# Side-chain replacements in a minibinder against rice germin-like protein 9-3

Our target was the cupin type-1 domain of germin-like protein 9-3 from Oryza sativa subsp. japonica.

Target sequence: MNMSMPMPNANFTVTKATMAEFPALNGQSVSYAVLMYPPATLNPPHTHPRSAELLLLVDGALSVGFVDTTNKLYTQDLAAGDMFVFPKGMVHFQFNSGNQPAMALSAFGSAAAGLVSVPVTVFGTNIDDAVLAKSFKTDVPTIQ

Starting minibinder: MTYEEYFEERFEEIEEFARELGVSPEETLAFFALAVGLYELGFIGPDNPEAFERFLENARRLQ

The predicted pose of the binder on its target:
Amino acid sequence: MNMSMPMPNANFTVTKATMAEFPALNGQSVSYAVLMYPPATLNPPHTHPRSAELLLLVDGALSVGFVDTTNKLYTQDLAAGDMFVFPKGMVHFQFNSGNQPAMALSAFGSAAAGLVSVPVTVFGTNIDDAVLAKSFKTDVPTIQ
Amino acid sequence: MTYEEYFEERFEEIEEFARELGVSPEETLAFFALAVGLYELGFIGPDNPEAFERFLENARRLQ
Repeated sequence: MNMSMPMPNANFTVTKATMAEFPALNGQSVSYAVLMYPPATLNPPHTHPRSAELLLLVDGALSVGFVDTTNKLYTQDLAAGDMFVFPKGMVHFQFNSGNQPAMALSAFGSAAAGLVSVPVTVFGTNIDDAVLAKSFKTDVPTIQ
Repeated sequence: MTYEEYFEERFEEIEEFARELGVSPEETLAFFALAVGLYELGFIGPDNPEAFERFLENARRLQ
């Protein structure tokens, strides 16, 4: 039993999301977010449909990756100070497999990058079980 | 000093640096957003002039 001191959040969180404008860029809006990864937590596979994401690892260690349009997986282990680019619209993820917290700053070239969560959209909505079973080449009882 | 004033002086440098890294135009905007985030959090700014150079140096490791 792990009786660690109470923490406000034991899960991956976005603690700040902020929009900014640059007049020198013809009024284009950008955004960034602060991401907190407690030990053994992840930001699961997802996409940002309208922007690339640039991640800077501020503290801790983090394993990251994305899958491109040819279904090739690209991964990297990051140390503090490292940066990684998730291309626009690609499925990507970050995982803190360690026993120390990690903190990252993510930035987007859009104030409205969007978010499509793969686990939530595929399994957490009302997509017909028959569609899912055929898609995963299995049967309806397994999808259930 | 506002972040707009701070980055007006550094805009072309960030843009050219992102181009050196071979990032797309959309990724270049994310690079600006990252720098703004660092400014708002106090990691870079007029009171810490070496920190901007460190930001650019860290970014070279993307290659």

Every structure and binding effect described here was computed, and none was measured.

## Glu26→Tyr

Predicted affinity for the Glu26→Tyr variant fell sharply. In the starting design, Glu26 sat on the binder's second helix and formed a salt bridge with the target's Lys88. With tyrosine there, the binder could not be placed reliably. Perhaps a bulky, neutral ring was a poor substitute for a flexible acid. The starting design remained the current lead.

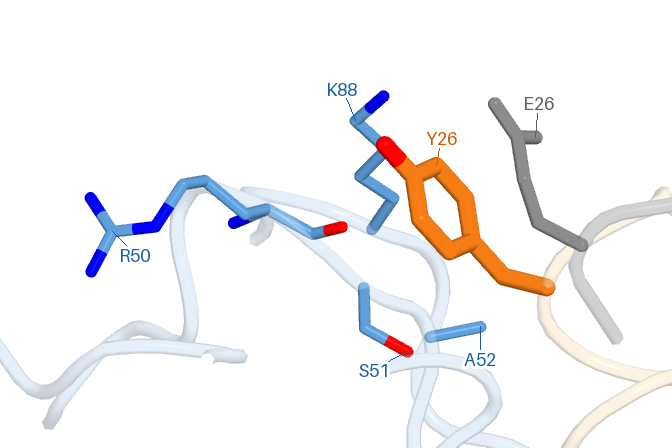
Glu26→Tyr is laid onto the earlier pose, with the old side chain gray, the new one orange, and target Arg50, Ser51, Ala52 and Lys88 blue. Throughout, dashed lines are the polar contacts of just the one model drawn; the text follows the consensus of the predictions, so the two can differ.

## Ala30→Gln

Ala30→Gln was worth a look, because it improved predicted binding. Alanine, on the second helix, had rested against target Phe108. Glutamine kept that contact, reached target Leu54 and Ala107, and hydrogen-bonded to the backbone of Ala52.

Elsewhere, binder Leu29 traded target Gly109 for Val30, binder Leu41 met target Val34, and binder Asn58 met target Gly81. Binder Glu26 lost its salt bridge, and Glu27 lost contact with target Val85. Glutamine's reach and backbone bond plausibly outweighed those losses, and this variant became the current lead.

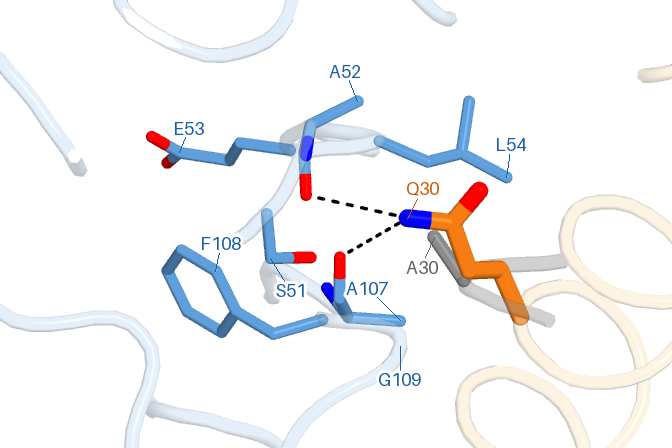
Ala30→Gln is shown with target Ala52, Leu54, Ala107 and Phe108.

## Gln30→Asn

The verdict on Gln30→Asn was greatly reduced binding in the prediction. Asparagine offered the same amide on a chain one carbon shorter, and no dependable complex emerged. We can infer that glutamine's length mattered for reaching the backbone of target Ala52 while lying against Leu54, Ala107 and Phe108. Glutamine stayed.

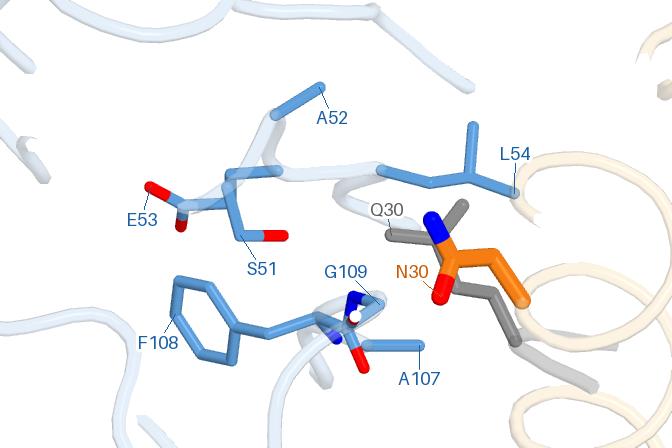
Gln30→Asn appears beside target Ala52, Leu54, Ala107 and Phe108.

## Leu34→Phe

Predicted affinity dropped steeply with Leu34→Phe. From the second helix, leucine had nestled among Leu54, Leu56, Met83, Leu105, Ser106 and Ala107 on the target's strands. Phenylalanine left the binder's position uncertain. Since both side chains are hydrophobic, shape was the likely problem, with a rigid ring fitting poorly in this patch. Leucine was kept.

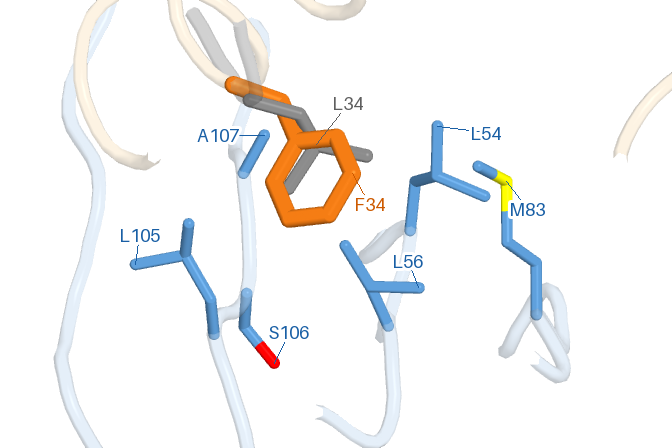
Leu34→Phe is overlaid on the earlier pose among target Leu54, Leu56, Met83, Leu105, Ser106 and Ala107.

## Phe55→Val

Phe55→Val deserved attention, because it badly impaired modelled binding. Here we were on the binder's third helix, where phenylalanine had leaned on target Met83. Valine made no lasting contact with the target. Aromatic rings pair well with methionine, and valine was probably too short to span the gap. The current lead kept Phe55.

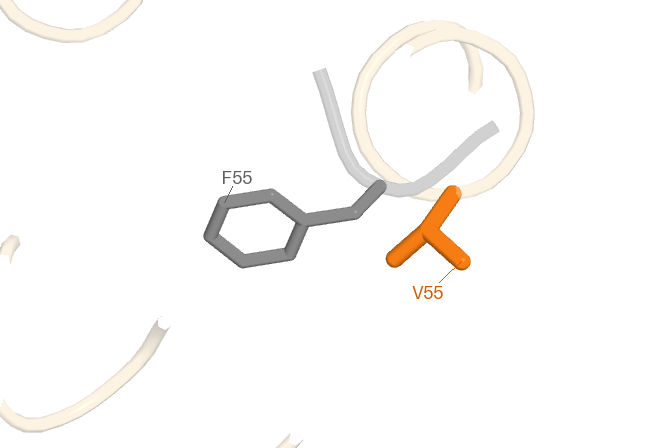
Phe55→Val is shown with the old binder laid onto the new pose and no target residue near enough to draw.

## Gly37→Ile

For Gly37→Ile, the computed verdict was much weaker binding. This second-helix glycine had only grazed target Tyr32 and Leu105, and with isoleucine no convincing arrangement was found. Sparse contacts need not mean spare room: the lack of a side chain may have let the helix lie close to the target. Glycine stayed.

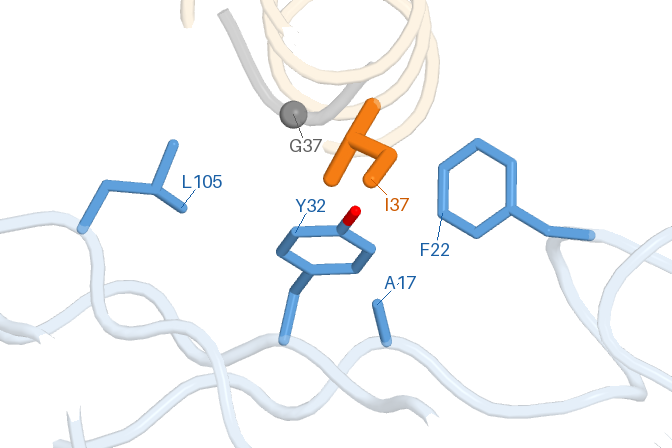
Gly37→Ile is drawn with target Ala17, Phe22, Tyr32 and Leu105.

## Glu15→Tyr

Predicted affinity for the Glu15→Tyr variant went down. At this position on the binder's first helix, neither glutamate nor tyrosine touched the target consistently, so the contacts did not explain the loss. The replacement was not carried forward.

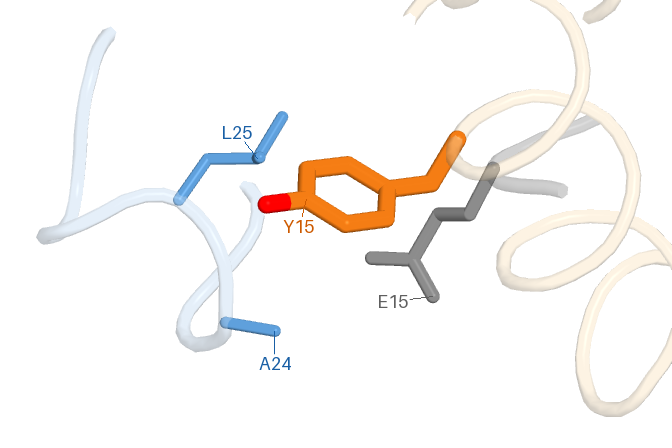
Glu15→Tyr is shown with target Ala24 and Leu25.

## Gly37→Val

Gly37→Val was instructive, because it severely weakened predicted binding. Valine is smaller than isoleucine, yet it too gave no trustworthy complex. Both branch right next to the backbone, and both may have crowded the spot where glycine approached target Tyr32 and Leu105. The current lead was unchanged.

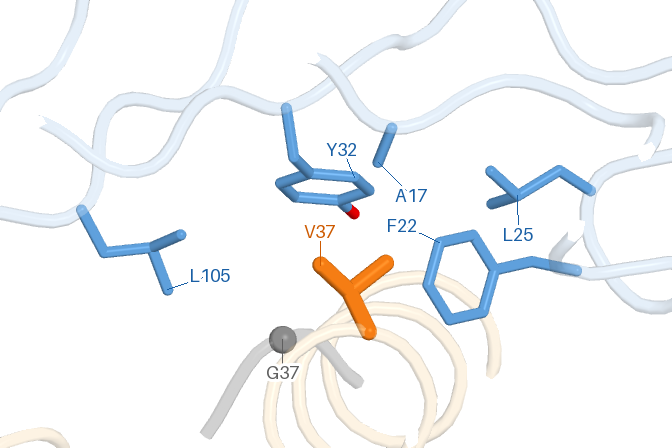
Gly37→Val appears with target Ala17, Phe22, Leu25, Tyr32 and Leu105.

## Leu29→Glu

The verdict on Leu29→Glu was a large loss of predicted binding. Leucine, on the second helix, had lain against target Gln28 and Val30, whereas the glutamate variant had no well-defined placement. A likely reason was the cost of drawing a charge out of water and setting it beside a nonpolar valine. Leu29 was retained.

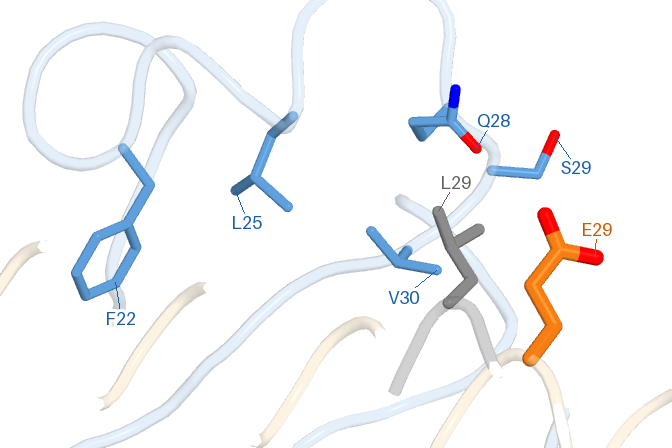
Leu29→Glu is drawn with target Phe22, Leu25, Gln28, Ser29 and Val30.

## Leu34→Trp

Computed affinity for the Leu34→Trp variant plunged. Leucine's seat among target Leu54, Leu56, Leu105 and their neighbours now had to take the largest side chain of all, and no reliable pose resulted. Together with phenylalanine, this suggested a site with little tolerance for aromatic bulk. Leucine stayed again.

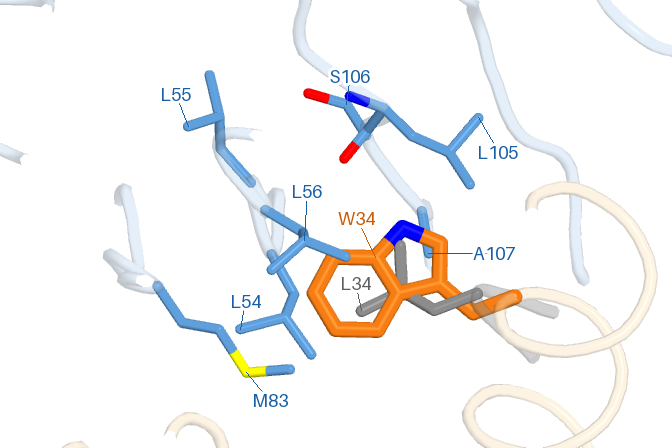
Leu34→Trp is shown among target Leu54, Leu56, Met83, Leu105 and Ala107.

## Phe31→Val

Phe31→Val merited a look, because it left predicted binding about the same. The second-helix phenylalanine had pressed on target Leu54, which valine merely brushed. Meanwhile, binder Phe55 picked up target Leu56. Either that gain compensated, or the ring's contact with Leu54 had contributed little. The current lead kept phenylalanine.

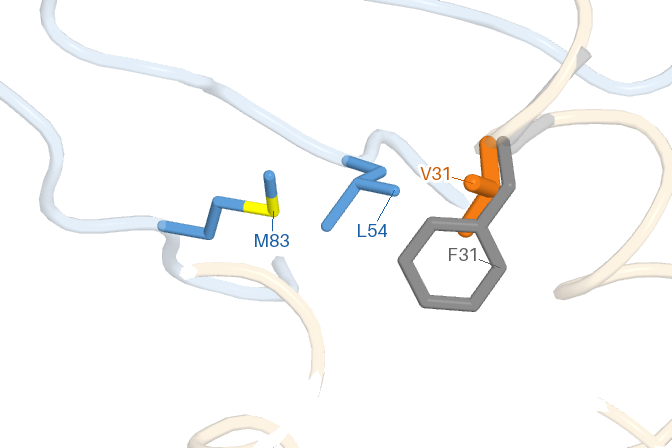
Phe31→Val appears beside target Leu54 and Met83.

## Leu34→Ala and Asn58→Lys

The verdict on Leu34→Ala with Asn58→Lys was far weaker modelled binding. Binder Leu34 had filled the hydrophobic patch on the target's strands, while Asn58, on the third helix, had touched target Gly81 and hydrogen-bonded to its backbone. The variant could not be positioned with any certainty. Alanine may have left a hollow, and lysine may have forfeited the bond, but we cannot divide the blame. Neither replacement was kept.

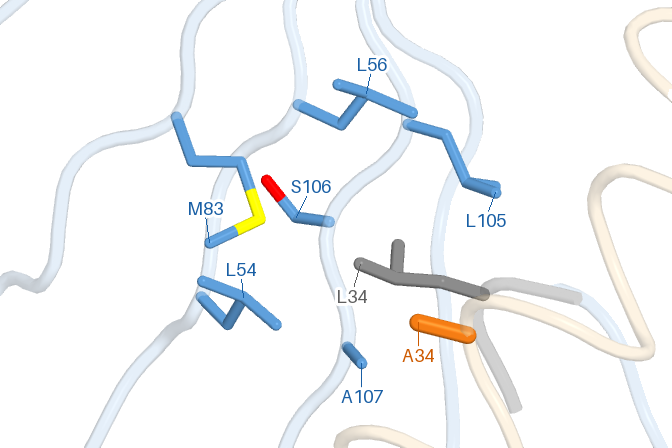
Leu34→Ala is drawn with target Leu54, Leu56, Met83, Leu105, Ser106 and Ala107.

## Glu26→Asp

Predicted affinity declined with Glu26→Asp. Remember that binder Glu26 had already lost its salt bridge, and in the current lead it only skimmed target Ser51, Ala52 and Gly109. Aspartate preserved the charge but held no persistent contact. Reach may therefore have mattered, although such faint contacts were thin evidence. Glutamate stayed.

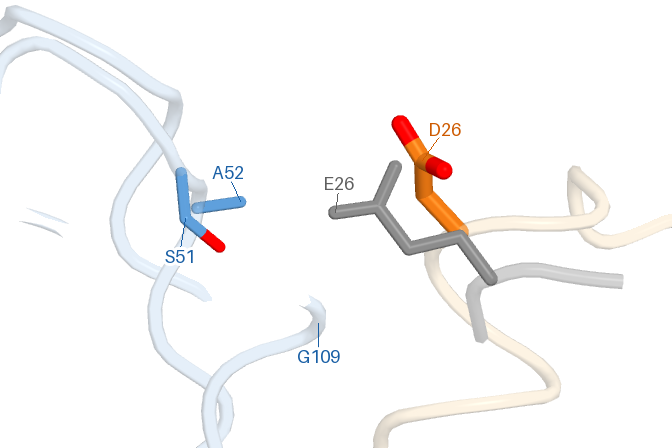
Glu26→Asp is shown with target Ser51, Ala52 and Gly109.

## Phe31→Tyr

Phe31→Tyr was worth noting, because it strengthened predicted binding. Tyrosine preserved the contact with target Leu54 and added one with Met83. Its hydroxyl made no evident hydrogen bond to the target, so extra reach was the likelier benefit. That reading also fitted valine, since neither it nor phenylalanine had engaged Met83. This variant became the current lead, carrying Gln30 and Tyr31.

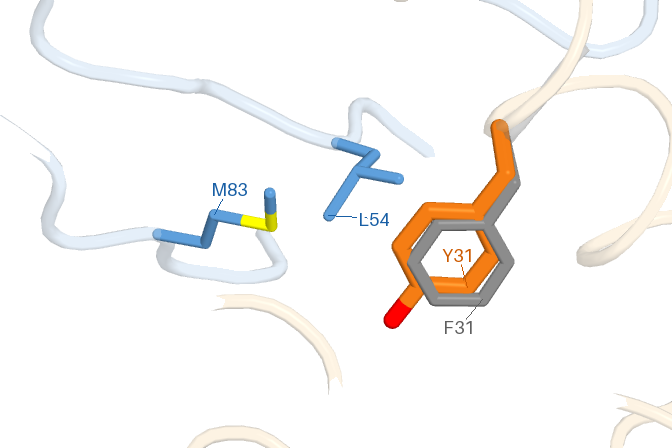
Phe31→Tyr is drawn beside target Leu54 and Met83.

## Leu29→His and Phe43→Met

For Leu29→His with Phe43→Met, the predicted verdict was reduced binding. Histidine stayed against target Gln28, hydrogen-bonded to it and reached Leu25, but gave up Val30. In the loop after the binder's second helix, Phe43 had covered target Val58 and Met103, and methionine held only Val58. The new hydrogen bond apparently did not repay the lost hydrophobic packing, though either replacement could have been responsible. Both were dropped.

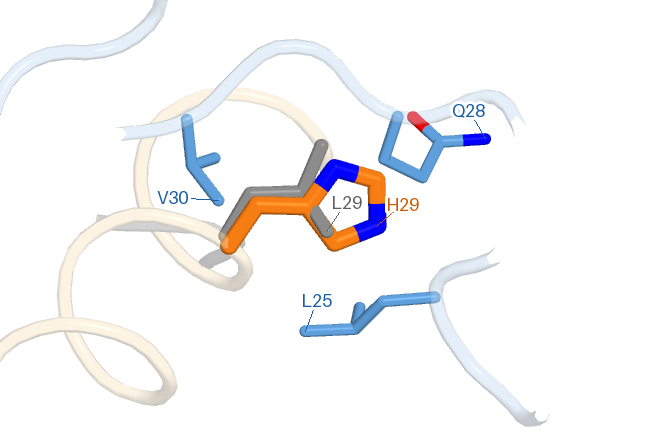
Leu29→His appears with target Leu25, Gln28 and Val30.

## Phe43→Pro

Expected affinity for the Phe43→Pro variant fell a long way. The ring that had lain across target Val58 and Met103 was gone, and the binding geometry was left unresolved. Proline has little reach and restricts the backbone, so it may have both removed packing and distorted the binder's loop. Phe43 remained.

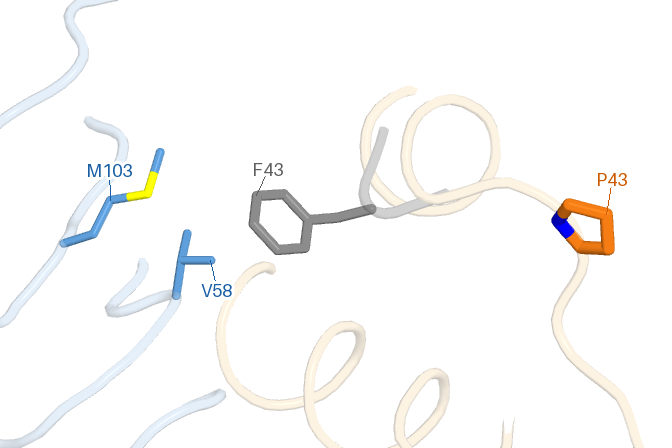
Phe43→Pro is laid onto the earlier pose beside target Val58 and Met103.

## Phe32→Met and Glu40→Asp

Phe32→Met with Glu40→Asp deserved a look, because the pair improved computed binding. Both sat on the second helix, and both kept their partners: methionine lay against target Leu25 as phenylalanine had, and aspartate took over glutamate's hydrogen bond to target Tyr32.

Elsewhere, binder Tyr3 exchanged target Phe22 for Pro23, binder Phe7 gained target Ala24, and binder Glu26 settled against target Gly109, while binder Val36 lost target Met19. A flexible methionine or a shorter acid may have let the helices seat better, but neither was tested alone. Both were carried forward.

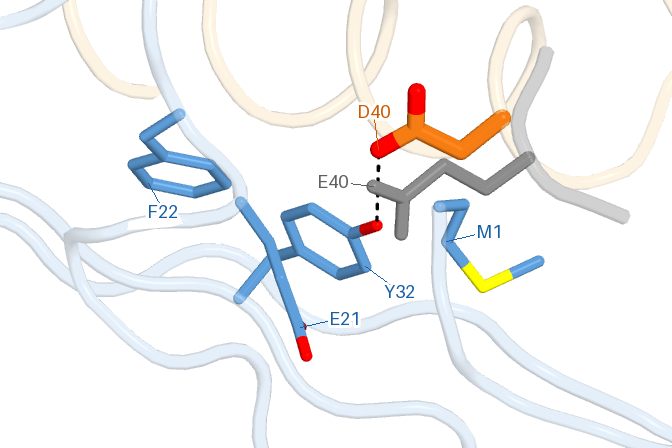
Glu40→Asp is shown with target Met1, Glu21, Phe22 and Tyr32.

## Ala30→Gln, Phe31→Tyr, Phe32→Met and Glu40→Asp together

That last variant was the best overall, and with these four replacements it was predicted to bind far better than the starting design.

Final sequence: MTYEEYFEERFEEIEEFARELGVSPEETLQYMALAVGLYDLGFIGPDNPEAFERFLENARRLQ

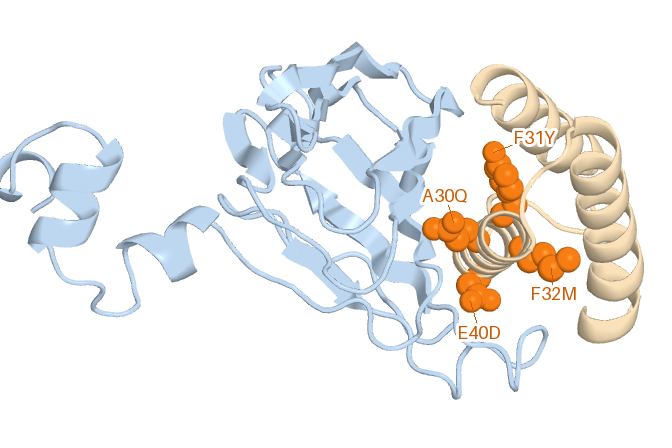
The whole final complex has the target in pale blue and the binder in pale orange, with binder Gln30, Tyr31, Met32 and Asp40 as orange spheres.

So what did this target want from a binder? The predictions favored a helix laid closely along its hydrophobic strands. On that helix they favored leucine at 34, facing target Leu54, Leu56 and Leu105, and glycine at 37, where room appeared scarce. Around that core, they preferred a nonpolar leucine at binder position 29, phenylalanine at 43 against target Val58 and Met103, and phenylalanine at binder position 55 against target Met83. Binder position 31 tolerated valine but did best with tyrosine.

The favored polar groups had specific partners. Binder Gln30 hydrogen-bonded to the target backbone at Ala52 and, in the final design, Ala107. Binder Asp40, favored in company with Met32, bonded to target Tyr32. Binder Asn58 bonded to the backbone of target Gly81, and binder Arg61 formed a salt bridge with target Asp82, though no variant isolated either contribution.

As for what to avoid in the binder, the predictions argued against aromatic bulk at 34, branched side chains at 37, a shorter amide at 30, a negative charge at 29, proline at 43 and valine at 55. They also favored keeping glutamate over tyrosine at 15, and over either tyrosine or aspartate at 26.